Scientist: One charged residue stands out in a mostly greasy site: the target's Arg132. What faces it?

Colleague: The binder's Asp43, in a modelled salt bridge. The target is an archaeal DUF460 domain-containing protein, and the binder is a 63-residue minibinder. Around Arg132, the target offers helix residues such as Pro7, Ile11, Leu15 and Leu18, a strand running through Val47 and Val50, and a second greasy patch at Met121 and Ile124.

Scientist: Here are the two chains I'm starting from.
Target sequence: MTFNNDPVSTINAALKLLNGKNDINQVVIGIDPGKNPGVVVLEDGQVSEVHHVPARDVPGLVRQILENYPGKDIVIRIGNGARLVRTQLINSILDMGANVEVVDETGTSPSMGHGIHSFEMSDIIAAINIARLKGTRATKQEIEPSMGEIKRIQEYSREHSNGKTSIPRDLARKVAKGEMTMEEAIEKHDNPA
Starting binder: MSEERRKELREAIRELAELSYELTDDPGERRFLFMTIHIRMNDRYGMGDDAKEVIDEVRKEMQ

Modelled complex:
């Protein structure tokens, strides 16, 4: 196939072909935020795609999905956990011109898992549940990371940079605000101009 | 759902499971593909048990 053949996209596409063609009125993209978000697409309430990708890849994935449904009524629903990742995703998706709702999923029971159980399944099921709940319209928010969030980002950078010190607070703040990836911040710290 | 349609869908599950082996050599990624098949077949057709059975058969054959 292609060098950039994506096994997940291939299986999702094959499953769509199995379902046949239908007129689609409403599309919902459900996102369970976190380090490795579950992302699902519902076509008129039925699951049509499932994805589990790193948070940094979610905006590109959403853009690609939106391009597959031109002219359709699309809502993105995002769970209310993982505050920094959630806010970064909300802001990024709003910049695409899409409608975003934040969903409070507290009190919902996980709908079943038959057979295969894994961390990935839990994230996907959460995303499906989120997609099926009406949320509150989101607006763009300024990101102000807490001291604890900055410290955790700095700790992560130390573990993965092979250096003696963590990235400085100003770079960690940029990572927390989504202005720079962790990898970019480590590279900049390790190779200052 | 008719018995004929159920047989068609079981064959489709088998083909997708076999395709998953062609698409990736990474066992973790392949498990995710199997999970995707399971969730989608269960959500659309109520065939979660069928998907598990067929996927398990393919896994034994590919050992």
């Amino acid at each position: 196939m292609t060098f950039n053949n994506d096994p997940v996209s291939t299986i999702n596409a094959a499953l769509k072909l199995l379902n046949g063609k239908n007129d689609i009125n409403q599309v919902v993209i459900g996102i369970d935020p976190g380090k490795n978000p579950g992302v699902v697409v519902l076509e008129d309430g039925q699951v049509s795609e499932v994805h589990h990708v790193p948070a940094r890849d979610v905006p590109g994935l959403v853009r690609q999905i939106l391009e597959n449904y031109p002219g359709k009524d699309i809502v993105i629903r995002i769970g209310n956990g993982a505050r920094l990742v959630r806010t970064q995703l909300i802001n990024s998706i709003l910049d695409m011109g899409a409608n975003v709702e934040v969903v409070d999923e507290t009190g919902t029971s996980p709908s079943m898992g038959h057979g295969i159980h894994s961390f990935e399944m839990s994230d996907i099921i959460a995303a499906i549940n989120i997609a099926r709940l009406k949320g509150t319209r989101a607006t763009k928010q300024e990101i102000e990371p807490s001291m604890g969030e900055i410290k955790r980002i700095q700790e992560y950078s130390r573990e993965h940079s092979n250096g003696k010190t963590s990235i400085p607070r100003d770079l960690a703040r940029k990572v927390a605000k989504g202005e720079m990836t962790m990898e970019e911040a480590i590279e900049k710290h390790d190779n200052p101009a | 759902m008719s018995e004929e349609r159920r047989k068609e869908l079981r064959e489709a599950i088998r083909e997708l499971a076999e395709l998953s082996y062609e698409l990736t050599d990474d066992p973790g990624e392949r498990r995710f593909l199997f999970m995707t098949i399971h969730i989608r077949m269960n959500d659309r057709y109520g065939m979660g048990d069928d998907a598990k059975e067929v996927i398990d058969e393919v896994r034994k054959e590919m050992q």

Colleague: One caution: the structures are models, and whether a change helps, hurts or does nothing for binding was also decided by computation, not at the bench.

Scientist: The first trial combines lysine 7 to glutamine, glutamate 29 to leucine and isoleucine 39 to valine. How does this variant bind compared with the starting design?

Colleague: Much more weakly, by prediction, so the start remains the best design so far. The model no longer settles on a way for the binder to sit. Before, Ile39 in helix 2 packed against the target's Met121 and Ile124, and Glu29 touched Pro7 while lying near Asp6, a like charge. Lys7 had no steady contact. Valine is smaller and may fill the Met121 patch less well, but the three changes can't be separated.

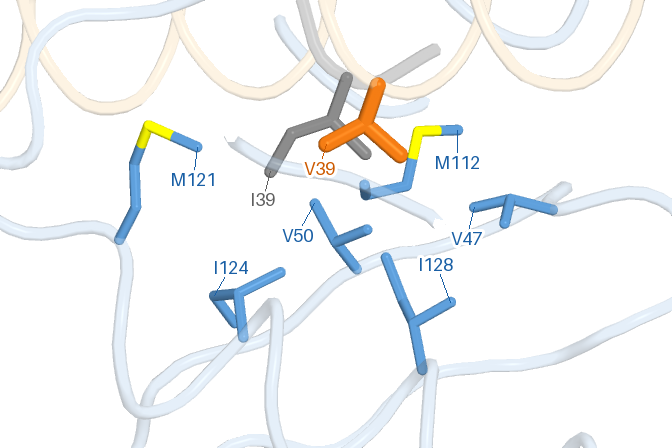
Isoleucine 39 to valine, old side chain gray and new one orange, with target residues including Met121 and Ile124 in blue. Here and below, any dashes link polar atoms that lie close in one sampled model; the description keeps to bonds found in a majority of the models.

Scientist: Next trial, on the same design: glutamate 29 to aspartate, arginine 40 to leucine and methionine 41 to tyrosine. True or false: this set would favor binding?

Colleague: False; it is predicted to disfavor binding, and by a large margin. The starting design stands. Arg40 had packed on the target's Leu15, Val47 and Ser48 and hydrogen-bonded to the backbone of the last two, while Met41 lay on Leu18. No reliable placement survives. Leucine can't make the arginine's side-chain hydrogen bonds, which may contribute, and aspartate keeps the negative charge near the target's Asp6.

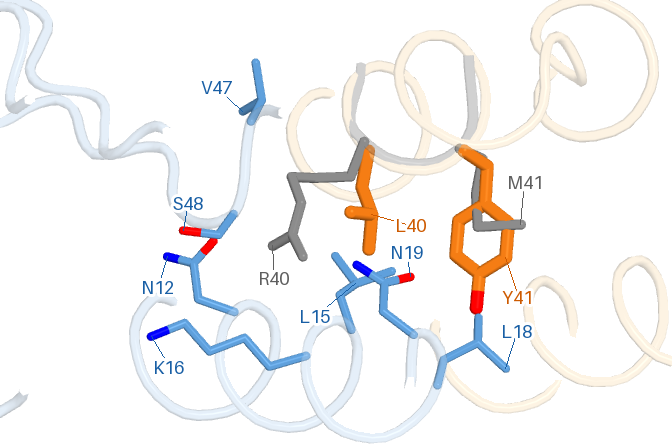
Arginine 40 to leucine and methionine 41 to tyrosine, laid onto the earlier design's pose, near the target's Leu15, Leu18, Val47 and Ser48.

Scientist: Now alanine 12 to glutamate, leucine 33 to valine and arginine 40 to methionine. Which ranks higher, this variant or the best design so far?

Colleague: The best design so far, still the start, is predicted to bind more strongly. The loss is plain rather than large, and the pose holds. Glu12 still touches the target's Leu18, and Met40 still packs on Leu15, Val47 and Ser48 but without arginine's hydrogen bonds. Val33 keeps Pro7 and Ile11 and loses Val8, while the binder's Thr24 gains Pro7. The lost hydrogen bonds and the shorter valine could each matter; the trial can't say which does.

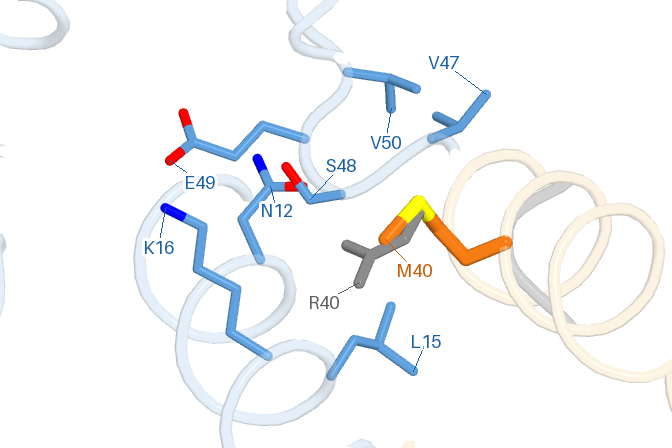
Arginine 40 to methionine, with the target's Leu15, Val47 and Ser48 among the residues drawn.

Scientist: Suppose glutamate 29 to leucine, histidine 38 to threonine and arginine 44 to leucine were all present. Would this become a poorer binder?

Colleague: Yes, a far poorer one by prediction, and the start is kept. Arg44, in helix 2, had packed on the target's Asn19, hydrogen-bonded to its backbone, and hydrogen-bonded to Gln46. His38 had rested on His114. With the trio in place, the predicted pose can't be trusted. Leucine has no polar group to offer Asn19 and Gln46, a likely part of the problem.

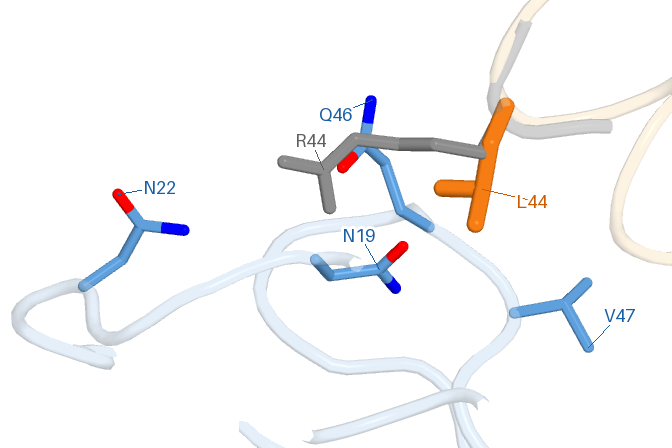
Arginine 44 to leucine, laid onto the earlier design's pose, beside the target's Asn19 and Gln46.

Scientist: Leucine 16 to glutamine, arginine 40 to tyrosine and arginine 44 to valine. How does that set bind relative to the start?

Colleague: Far more weakly, the predictions say, so nothing carries forward. The old Leu16 in helix 1 packed on the target's Leu15, and the two arginines held the Val47–Ser48 backbone and the Asn19–Gln46 corner. The variant has no dependable pose. Perhaps polar glutamine suits greasy Leu15 poorly, but both arginines went at the same time.

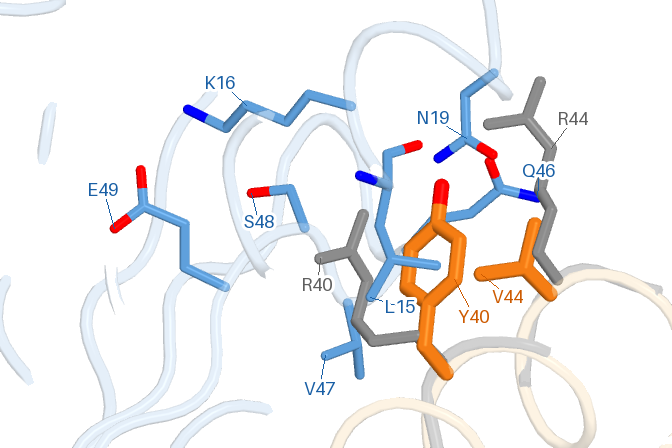
Arginine 40 to tyrosine and arginine 44 to valine, laid onto the earlier design's pose, near the target's Leu15, Asn19, Gln46 and Val47.

Scientist: True or false: leucine 23 to arginine, phenylalanine 34 to leucine and arginine 44 to histidine would together favor binding?

Colleague: False; weaker binding is predicted, by a plain margin, and the start stays in place. Arg23 keeps the target's Pro7 and gains a hydrogen bond to Thr10, but no longer packs on Ile11. His44 still packs on Asn19 and Gln46 without the hydrogen bonds. Residue 34 makes little contact either way. Elsewhere the binder's Arg31 gains a salt bridge with Glu120, and Leu19 and Ile37 reach Ile11 as Thr36 leaves it. New contacts evidently don't guarantee a better score; the lost hydrogen bonds at 44 may weigh more.

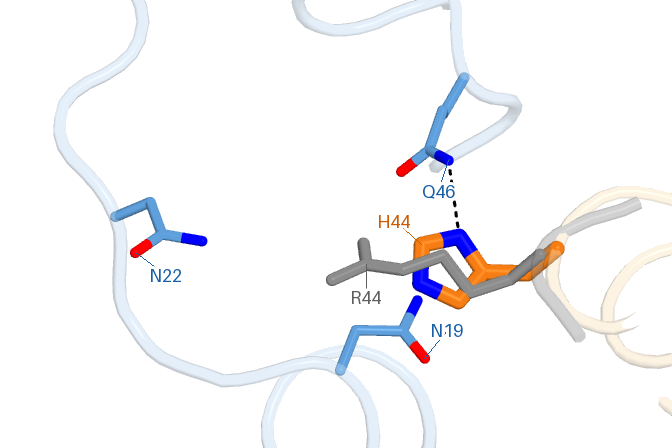
Arginine 44 to histidine, with the target's Asn19, Asn22 and Gln46.

Scientist: Rank this one against the start: leucine 23 to methionine, phenylalanine 34 to leucine, aspartate 43 to proline.

Colleague: The start ranks far higher in predicted binding and remains the reference. Asp43 had made the salt bridge with the target's Arg132 and a hydrogen bond to the Val47 backbone; Pro43 makes no steady contact. Its neighbors Arg44 and Tyr45 lose Asn19, too. Met23 keeps Pro7 and Thr10 but not Ile11, though Ile39 picks up Val47. Proline has no charge for Arg132 and tends to disrupt helices, so it is a reasonable suspect, not a proven one.

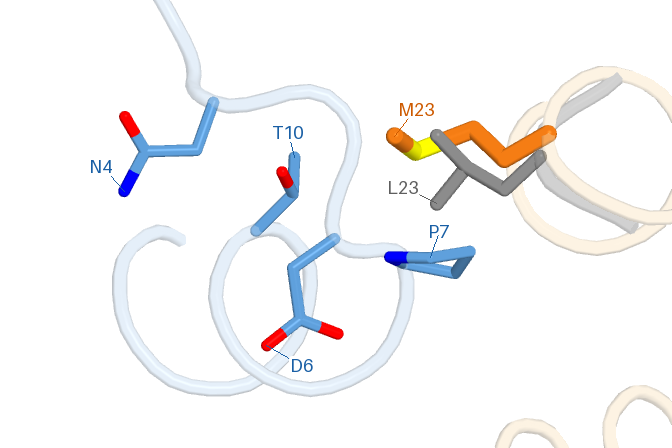
Leucine 23 to methionine, with the old binder laid onto the new pose, near the target's Asp6, Pro7 and Thr10.

Scientist: Suppose leucine 16 to phenylalanine, phenylalanine 32 to lysine and tyrosine 45 to arginine were present. A poorer binder?

Colleague: Yes, much poorer as modelled, so the start is retained. Phe32 had covered the target's Val8, His51, His52, Glu120 and Ile124; Leu16 packed on Leu15, and Tyr45 hydrogen-bonded to Asn19. The new binder isn't placed with any confidence. Lysine could in principle pair with Glu120, but it lacks phenylalanine's aromatic face for the greasy and histidine surface, which may be why the set fails.

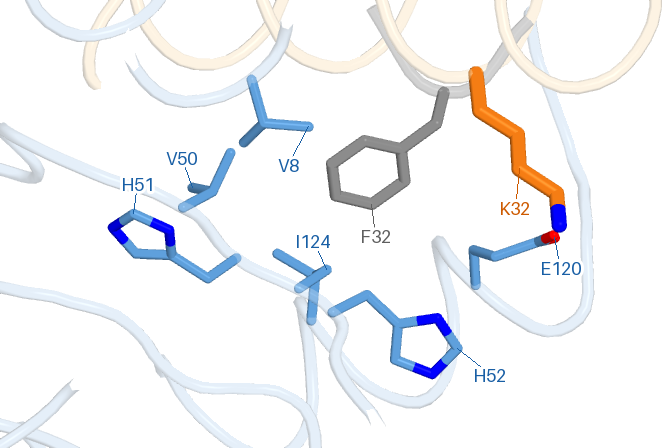
Phenylalanine 32 to lysine, laid onto the earlier design's pose, near the target's Val8, His51, His52, Glu120 and Ile124.

Scientist: How about leucine 23 to valine, phenylalanine 32 to serine and asparagine 42 to aspartate, compared with the same design?

Colleague: Predicted to bind far more weakly; the start holds. The model loses track of the binder's position. Leu23 had packed on the target's Pro7, Thr10 and Ile11, and Phe32 on the Val8, His51 and His52 surface. Residue 42 had no steady contact. Serine is small and polar, so it probably leaves much of that surface uncovered, with valine perhaps adding to the loss.

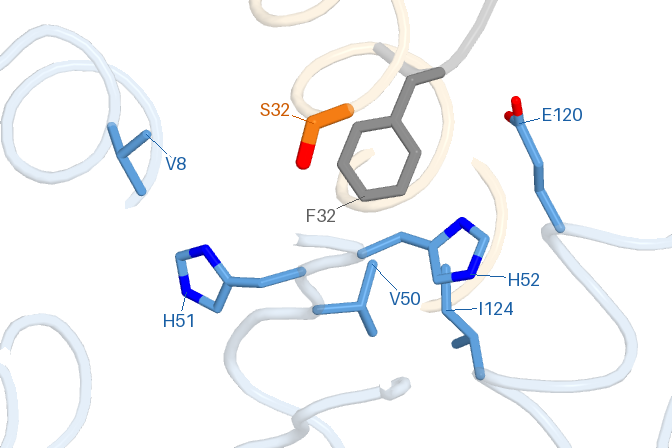
Phenylalanine 32 to serine, near the target's Val8, His51, His52, Glu120 and Ile124.

Scientist: True or false: leucine 16 to asparagine, leucine 19 to tyrosine and isoleucine 39 to phenylalanine would favor binding?

Colleague: False; a large loss is predicted, and the starting design carries on. Leu16 had packed on the target's Leu15 and Ile39 on Met121 and Ile124, while Leu19 only grazed Thr10 and Ile11. No convincing pose remains. Phenylalanine is bulkier than isoleucine and may not fit at 39, and asparagine is a polar partner for Leu15. Either could be to blame.

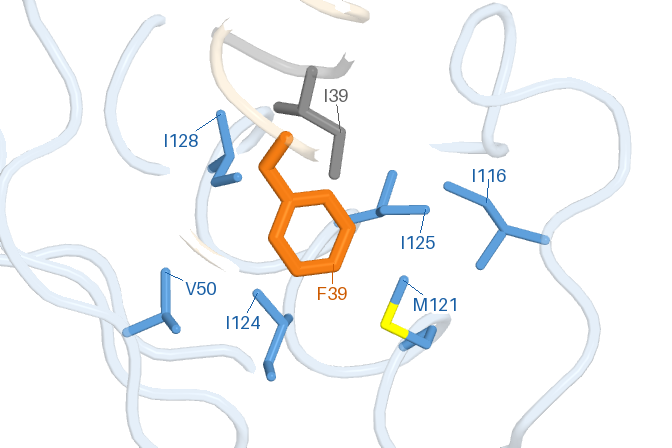
Isoleucine 39 to phenylalanine, with the target's Val50, Met121 and Ile124 among the residues drawn.

Scientist: Leucine 16 to phenylalanine, leucine 23 to methionine and asparagine 42 to glutamine. Which is stronger, variant or start?

Colleague: The start, by a wide predicted margin, so it is kept. The old contacts were Leu16 on the target's Leu15 and Leu23 on Pro7, Thr10 and Ile11, with nothing steady from Asn42. The replacements at 16 and 23 are still greasy, so polarity isn't the issue there; shape may be. The contacts alone don't explain why the pose becomes unreliable.

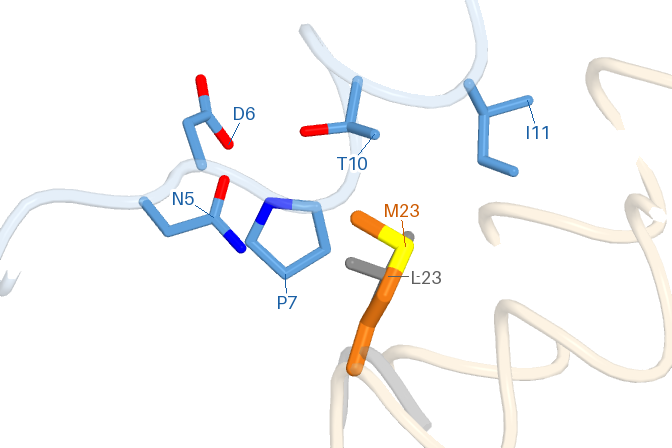
Leucine 23 to methionine, laid onto the earlier design's pose, near the target's Pro7, Thr10 and Ile11.

Scientist: Suppose leucine 23 to tryptophan, asparagine 42 to leucine and aspartate 49 to proline were present. Poorer binder?

Colleague: Yes, far poorer in the predictions, and the start remains the best design so far. Leu23 had fitted against the target's Pro7, Thr10 and Ile11; Asp49, in helix 3, merely brushed His114. The variant's pose is unresolved. Tryptophan may be too large for leucine's place, but proline in a helix is a second suspect.

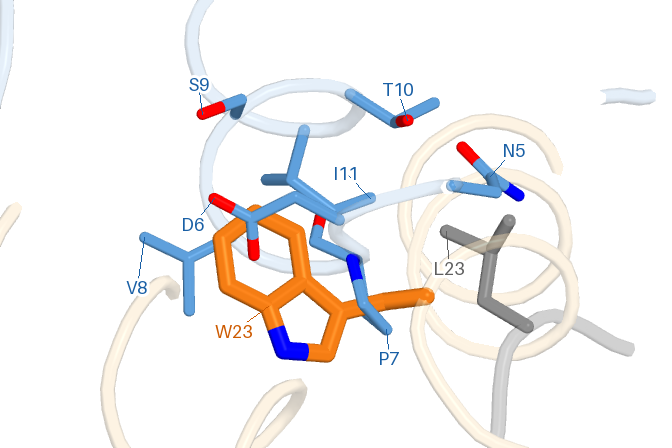
Leucine 23 to tryptophan, laid onto the earlier design's pose, near the target's Pro7, Thr10 and Ile11.

Scientist: Next, glutamate 11 to arginine, methionine 35 to leucine and arginine 40 to serine. How does this variant bind compared with the start?

Colleague: More tightly, by prediction, and all three changes carry forward into a new best design. Leu35 keeps methionine's contacts with the target's Glu120 and Met121. Residue 11 touches nothing steadily before or after. Ser40 keeps only Leu15, giving up Val47, Ser48 and the backbone hydrogen bonds. The contacts don't explain the gain, but they do suggest that arginine 40's hydrogen bonds aren't indispensable.

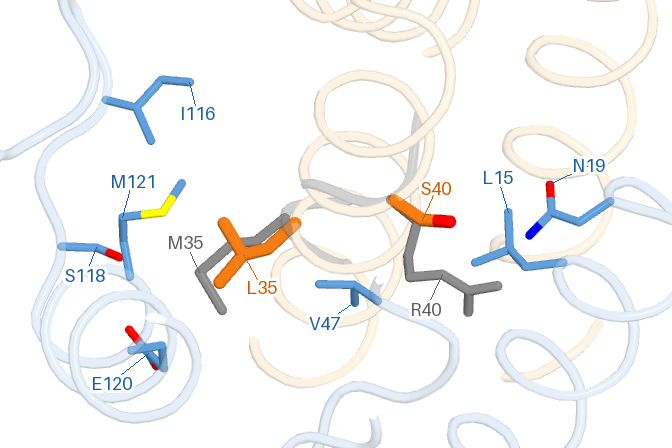
Arginine 40 to serine and methionine 35 to leucine, with the target's Leu15, Val47, Glu120 and Met121 among the residues drawn.

Scientist: On that new design: alanine 12 to arginine, threonine 24 to arginine and leucine 35 to glutamine. True or false: binding is favored?

Colleague: False; binding is predicted to be much weaker, and the new best design stays. The binder adopts a different pose. Arg24 gains plenty: packing on the target's Leu18 and Gln46, and hydrogen bonds to Asn19 and the Val47 backbone. Yet Arg12 loses Leu18, and Gln35 loses Glu120 and Met121. Polar glutamine is probably a poor swap for leucine beside Met121, though the shifted pose blurs any single cause.

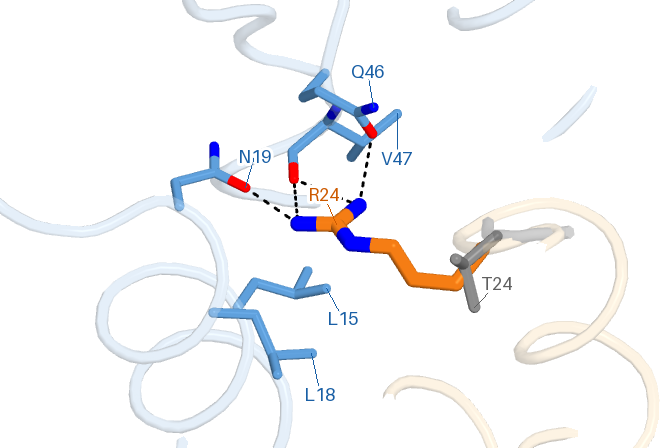
Threonine 24 to arginine, with the old binder laid onto the new pose, near the target's Leu18, Asn19, Gln46 and Val47.

Scientist: Rank leucine 9 to tryptophan, leucine 35 to proline and arginine 44 to threonine against the best design so far.

Colleague: The best design so far is predicted to be far stronger and is unchanged. In it, Leu9 packs on the target's Leu18, Leu35 on Glu120 and Met121, and Arg44 on Asn19 and Gln46 with a hydrogen bond to Gln46. The variant yields no trustworthy pose. Proline within helix 2 could disturb the helix, and threonine is much shorter than arginine; the trial doesn't separate them.

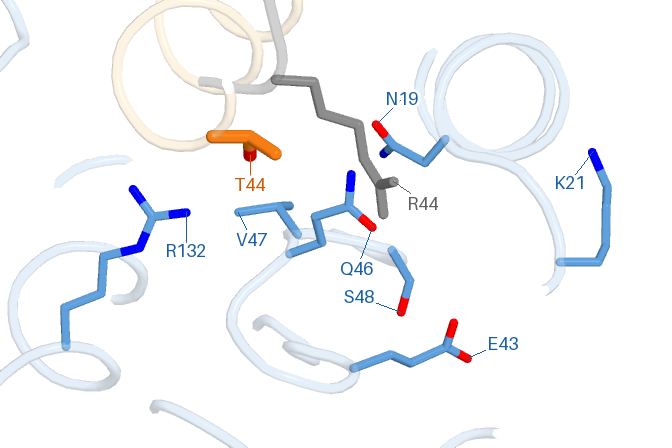
Arginine 44 to threonine, with the target's Asn19, Gln46 and Val47 among the residues drawn.

Scientist: Suppose threonine 36 to isoleucine, serine 40 to isoleucine and lysine 52 to methionine were present. A poorer binder?

Colleague: No, a better one by prediction, and all three changes are kept. Ile36 holds the target's Ile11 and Val50 and adds Val8; Ile40 holds Leu15 and adds Val50. Met41 also reaches Leu15, and Tyr45 now packs on Asn19. Phe32 loses Val50 and His38 loses Ile116. Residue 52 has no steady contact. The likely reason is more greasy surface against greasy neighbors, though 36 and 40 weren't tested apart.

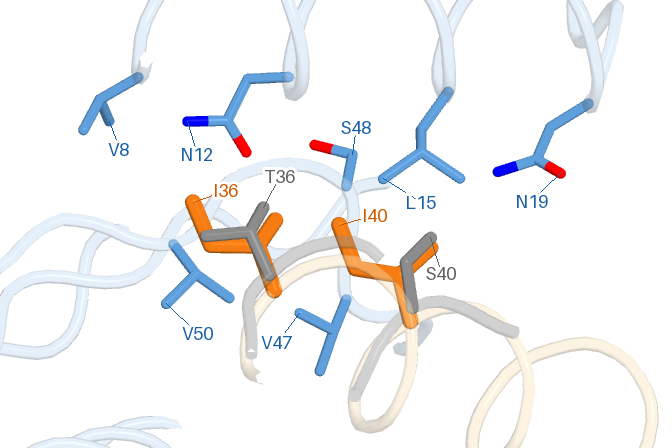
Threonine 36 to isoleucine and serine 40 to isoleucine, with the target's Val8, Leu15 and Val50 among the residues drawn.

Scientist: So where do the trials end up?

Colleague: With that last variant as the overall best, predicted to be far better than the start, with a confidently modelled interface.
Final binder: MSEERRKELRRAIRELAELSYELTDDPGERRFLFLIIHIIMNDRYGMGDDAMEVIDEVRKEMQ

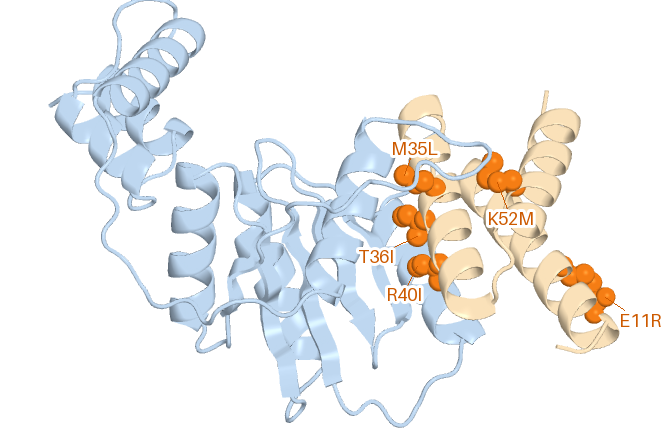
The whole final complex, target pale blue and binder pale orange, with side chains that differ from the start as orange spheres.

Scientist: What does this target want from a binder, then?

Colleague: The predictions favor a greasy helix 2 with polar anchors at its end. Isoleucine at 36 and 40 suits the target's Val8, Leu15 and Val50, but leucine, methionine and tyrosine at 40 all sat in losing sets, so grease there isn't a sure win. Keep leucine at 35 for Met121, isoleucine at 39 for Ile124, and aromatic Phe32 over Val8 and the histidines. Leu9, Leu16, Leu23 and Leu33 line the Pro7-to-Leu18 helix, and every substitute tried at these positions came in a losing set. Small Ala12 also looks worth keeping.

For the anchors, keep Asp43 for Arg132 and the Val47 backbone, Arg44 for Gln46, and Tyr45 for Asn19. Avoid proline inside the helices, polar side chains at 16, 32 or 35, and trading a sound pose for extra contacts. Glu29 still sits on Pro7, but neither leucine nor aspartate there came with a gain. Since changes always came in threes, treat each of these as a lead to test alone.